Scientist: The target is a bacterial thiosulfate sulfurtransferase: MSRERDVITAEQLLARFEAGEPPILLDIRFSPRGPDLRPQYEAGHIPGARFVDLAGQLAGEGGGTAGRRPLPDPADLQETLRSLGIDDDSEVVVYDDNSGLSAGRGWWVLTWAGLEHVRLLDGGYAAWLAAGGGVSAEEPPPATRGTVSVRPGALPVLDADGAAGLPDEGVLLDARGESAYLGGPREPGAAPTGHIPGALEAGTRANLDERGLLRPEPELRERFASLGVAAGTKVGAYCGGGVAAAHEVLVLRTLGIEASLFVGSWSAWSADPSRPVATGSRP

The starting minibinder is: VSRDDDWGAGDWDDEDDEWDRREWLLRQIRILELLLEQLEEDPDADDAQIRKVKRRLRELLREYEAAQ

All structures and effects on binding here are computed by a model, not measured.

What happens with Glu15→Ala, Trp19→Phe and Arg27→Asp in the binder?

Colleague: The design is more likely to bind, by the model, so all three substitutions carry forward. Arg27 in helix 2 sits near the target's like-charged Arg205, whereas Asp27 forms a salt bridge with it and hydrogen-bonds to target Ser99. Loop residue Phe19 fills the same largely hydrophobic pocket as tryptophan, and Ala15 only grazes target Arg33. Relieving repulsion plausibly helps, but the pose shifts and no substitution is tested alone.

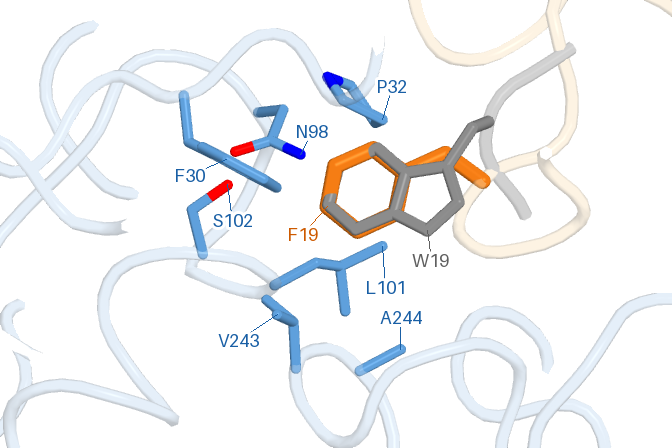
Trp19→Phe is shown near target Phe30, Pro32 and Leu101, with the old side chain gray, the new one orange and target residues blue. Only one of the repeated predictions is pictured each time, with dashes for its possible hydrogen bonds; a bond that most other predictions lack is treated as absent in the text.

Scientist: What about Glu18→Lys, Glu23→Asp and Arg30→Asp?

Colleague: Binding becomes far less likely, by the model, and we discard them. Beforehand, Glu18 hydrogen-bonds to the target backbone at Gly241, Val243 and Ala244, Glu23 pairs with target Arg205, and Arg30 brushes target Glu210. Lysine probably suits an acid's site poorly, but the variant cannot be placed reliably, so its contacts are unknown.

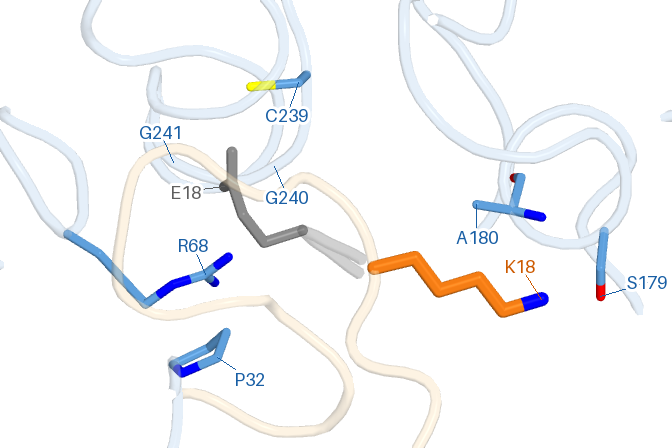
Glu18→Lys is overlaid on the earlier pose, near target Cys239, Gly240 and Gly241.

Scientist: And Ile31→Thr alone?

Colleague: The model rates this design more likely to bind, making it the best design so far. Isoleucine in helix 2 lies against target Asp97, Tyr125 and Ala126, and threonine keeps the first two. A smaller, polar side chain may sit more comfortably beside that aspartate. Binder Trp24 also gains a hydrogen bond to the backbone of target Phe30.

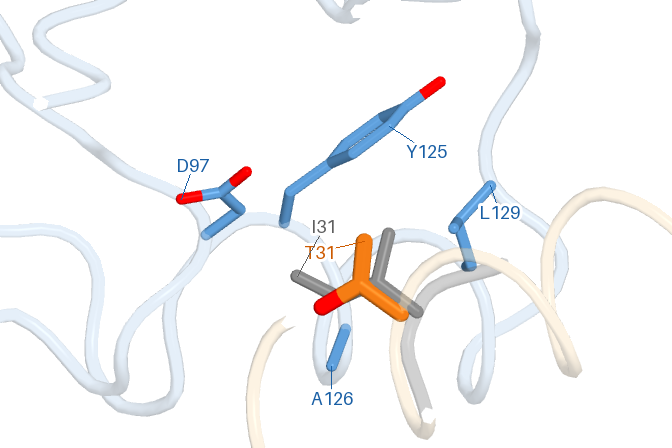
Ile31→Thr is shown with target Asp97, Tyr125, Ala126 and Leu129.

Scientist: With Thr31 kept, what does Asp11→Glu do?

Colleague: The predicted chance of binding hardly moves, so Asp11 stays. This loop position goes from no lasting contact to a hydrogen bond between its backbone and target Arg33, while binder Arg21 stops leaning on that arginine. The two changes may offset each other.

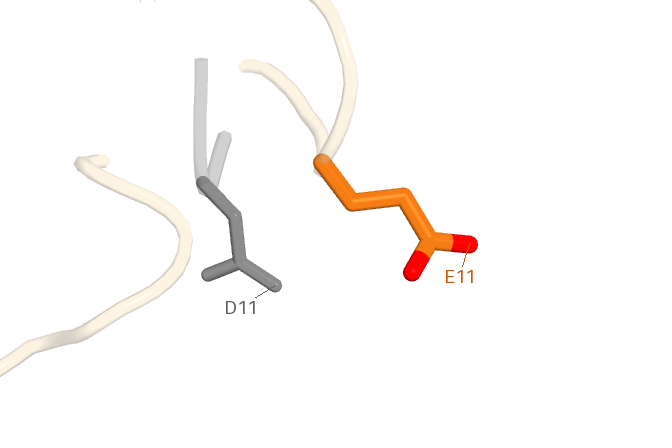
Asp11→Glu is shown with no target residue close enough to draw.

Scientist: How do Phe19→Ile, Arg21→Gln and Arg56→Val fare?

Colleague: That design is less likely to bind, by the model, and is set aside. Ile19 still reaches target Leu101 and Ser102 but loses the ring's contacts with Phe30, Pro32 and Ala244. Binder Glu18 also loses its hydrogen bonds to the target backbone. Gln21 and Val56 still touch target Arg33 and Gln40, respectively, so the missing ring is a reasonable but unproven suspect.

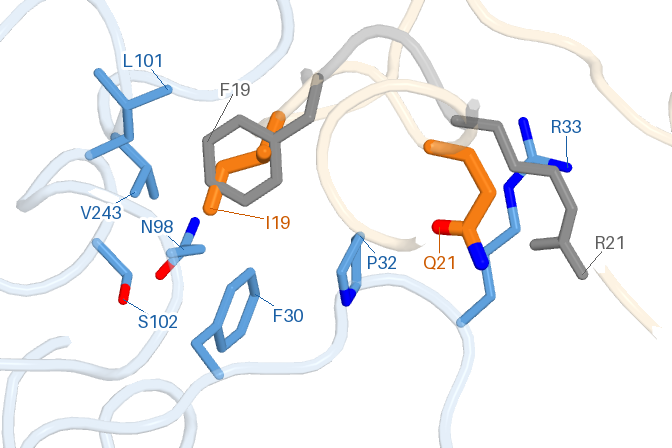
Phe19→Ile and Arg21→Gln are shown near target Phe30, Pro32, Arg33 and Leu101.

Scientist: What about Glu33→Arg in the binder?

Colleague: It is about as likely to bind, by the model, and we keep Glu33. Neither side chain at this helix 2 position steadily touches the target, which may explain why reversing the charge is tolerated. Binder Glu23 loses its salt bridge to target Arg205 at no evident cost.

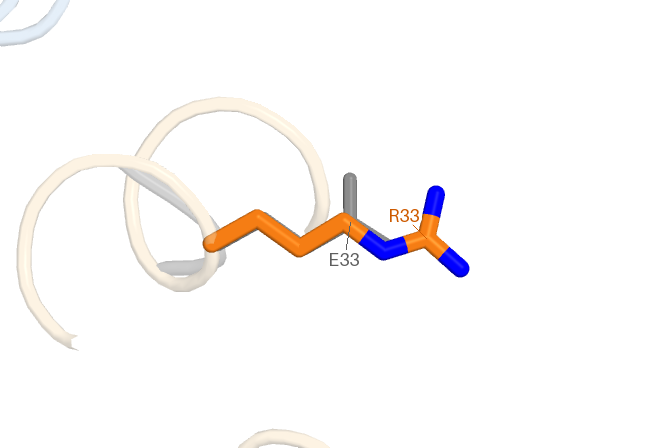
Binder Glu33→Arg appears without any target residue in drawing range.

Scientist: And Asp17→Met?

Colleague: The model sees essentially no change in the likelihood of binding, so Asp17 remains. In helix 1, the aspartate forms a salt bridge with target Arg176, while methionine rests against target Arg33 instead. Either the bridge contributes little or the new packing compensates.

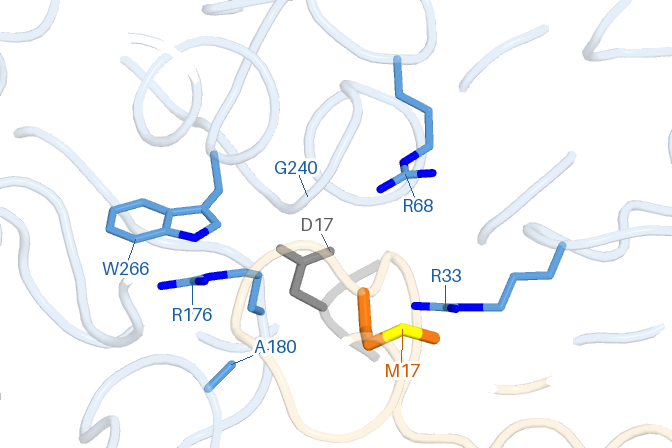
Asp17→Met is shown among target Arg33, Arg68 and Arg176.

Scientist: What does Glu18→Asp do?

Colleague: Binding is about equally likely, by the model, and Glu18 is retained. The shorter acid makes the same hydrogen bonds to target Gly241, Val243 and Ala244. Backbone amides where a loop enters a helix often welcome a carboxylate, and either length apparently reaches them.

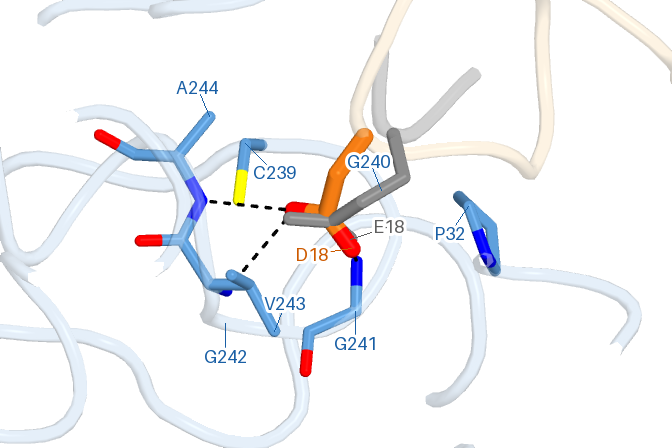
Glu18→Asp is shown beside target Gly241, Val243 and Ala244.

Scientist: How about Val1→Gln, Thr31→Met and Leu35→Val?

Colleague: Together they make the design far less likely to bind, by the model, so none is kept. Position 1 has no stable contact either way, and Val35 retains leucine's target partners, Leu129 and Val135. Met31 extends beyond threonine's contacts to target Ala126 and Leu129. The pose shifts, and binder Glu18 loses its hydrogen bonds to target Gly241 and Val243. Extra bulk at 31 may displace the binder, though valine's weaker helix preference could also matter.

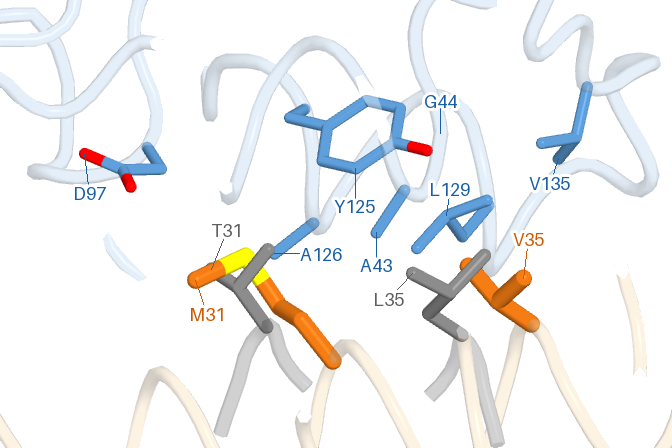
Thr31→Met and Leu35→Val are shown with target Asp97, Tyr125, Leu129 and Val135.

Scientist: What comes of Phe19→Ile, Glu23→Asp and Leu35→Ala?

Colleague: By the model, this one is less likely to bind, and the best design so far stands. Ile19 again misses target Phe30 and Pro32. Asp23 touches target Arg205 without the salt bridge, and Ala35 scarcely reaches target Leu129 and Val135. Binder Glu18's hydrogen bonds to the target backbone disappear too. Smaller side chains seem to loosen several patches, but their shares cannot be separated.

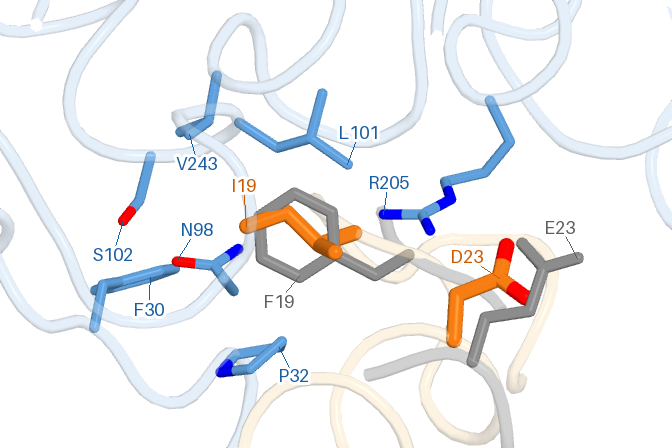
Phe19→Ile and Glu23→Asp are shown near target Phe30, Pro32, Leu101 and Arg205.

Scientist: And Asp16→Gly?

Colleague: The modelled likelihood of binding stays about level, so we keep Asp16. The aspartate has no persistent contact, whereas the glycine backbone hydrogen-bonds to target Arg68, and binder Trp12 gains contact with target Pro32. Binder Glu18 loses its hydrogen bonds to the target backbone here too, so that loss does not always bring a penalty.

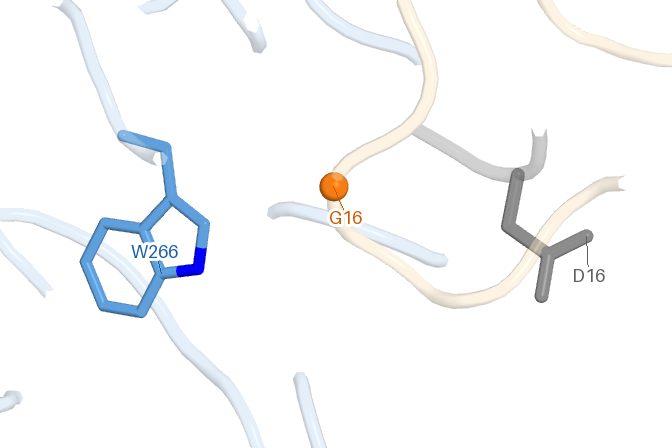
Asp16→Gly is shown near target Trp266, with the old binder laid onto the new pose.

Scientist: What about Glu18→Ser, Thr31→Arg and Leu34→Met?

Colleague: The model finds this design far less likely to bind, and it is dropped. The substitutions remove the carboxylate facing target Gly241, put a long side chain where threonine meets target Asp97 and Tyr125, and replace the leucine against target Ala126 and Leu129. Lost hydrogen bonding and crowding are plausible, but there is no dependable pose to check them against.

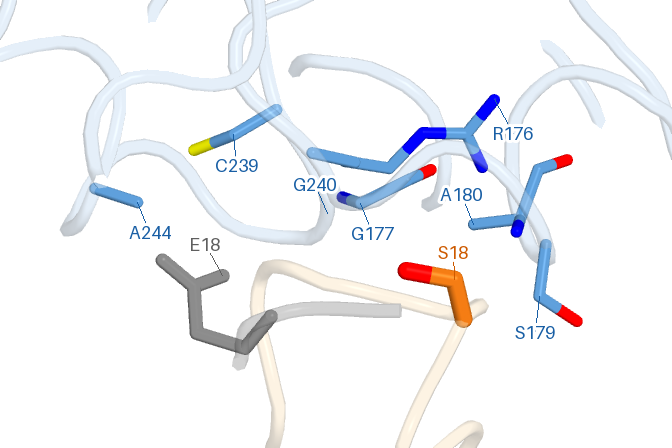
Glu18→Ser is overlaid on the earlier pose, near target Arg176, Cys239 and Ala244.

Scientist: How do Gly8→Ile, Asp14→Trp and Gln38→Val turn out?

Colleague: They leave binding roughly as likely as before, by the model, and are not adopted. Position 8 stays without a steady contact, and position 14 goes from skimming target Arg68 to skimming Arg33. Gln38's hydrogen bond to the backbone of target Gly133 gives way to valine packing against target Val135, perhaps an even trade.

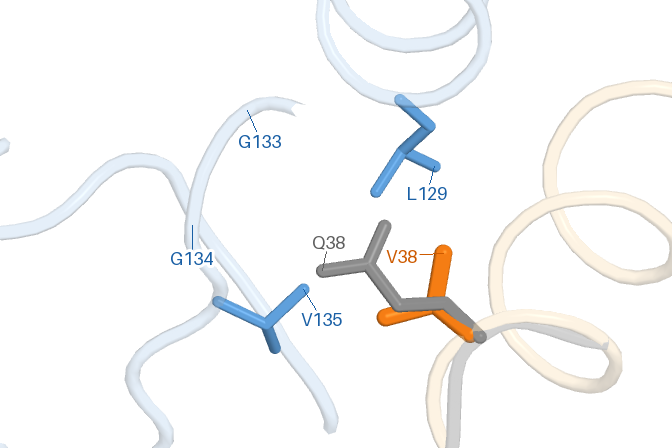
Gln38→Val is shown with target Leu129, Gly133, Gly134 and Val135.

Scientist: And Ser2→Gly, Asp17→Tyr and Glu18→Ser?

Colleague: Binding is less likely, by the model, so these are left out. Position 2 makes no lasting contact in either form. Tyr17 exchanges the salt bridge with target Arg176 for contact with Pro32. Ser18 touches target Arg176 but lacks glutamate's hydrogen bonds to the target backbone, and the pose shifts. Removing neighboring acids may leave helix 1 poorly anchored.

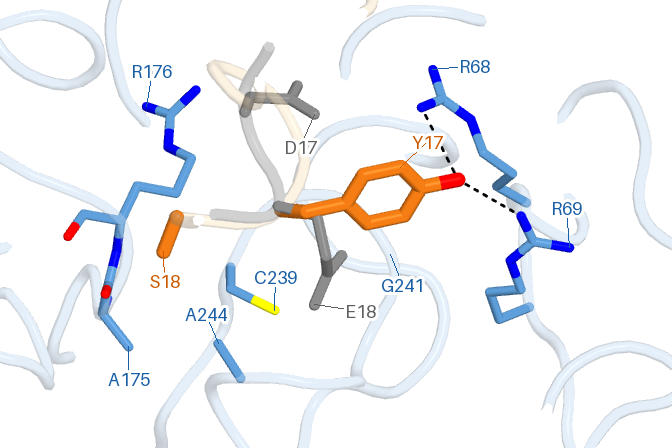
Glu18→Ser and Asp17→Tyr are shown near target Arg68, Arg176, Gly241 and Ala244.

Scientist: Which design is best overall?

Colleague: The one carrying Glu15→Ala, Trp19→Phe, Arg27→Asp and Ile31→Thr, which the model finds far more likely to bind than the starting design. Its sequence is: VSRDDDWGAGDWDDADDEFDRREWLLDQIRTLELLLEQLEEDPDADDAQIRKVKRRLRELLREYEAAQ

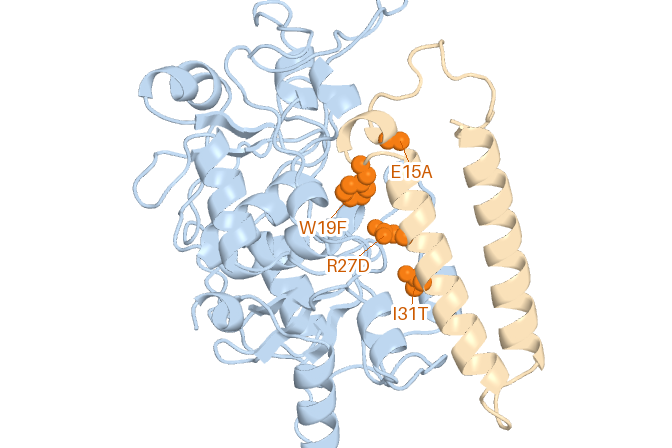
The final complex shows the target in pale blue and the binder in pale orange, with side chains that differ from the start as orange spheres.

Scientist: What does this target want from a binder?

Colleague: The predictions favor an acid of either length at binder position 18, facing the target backbone at Gly241, Val243 and Ala244, and an aromatic ring at 19, against target Phe30, Pro32 and Leu101. Along helix 2, they favor aspartate at 27 near target Arg205, a small polar threonine at 31 beside target Asp97, and leucines at 34 and 35 against target Leu129. Only threonine's benefit is isolated. Binder positions 11, 16, 17 and 33 each tolerate the single substitution tried.

The predictions argue against lysine or serine at 18, isoleucine at 19, positive charge at 27, long side chains at 31 and smaller ones at 35, although each warning rests on combined substitutions.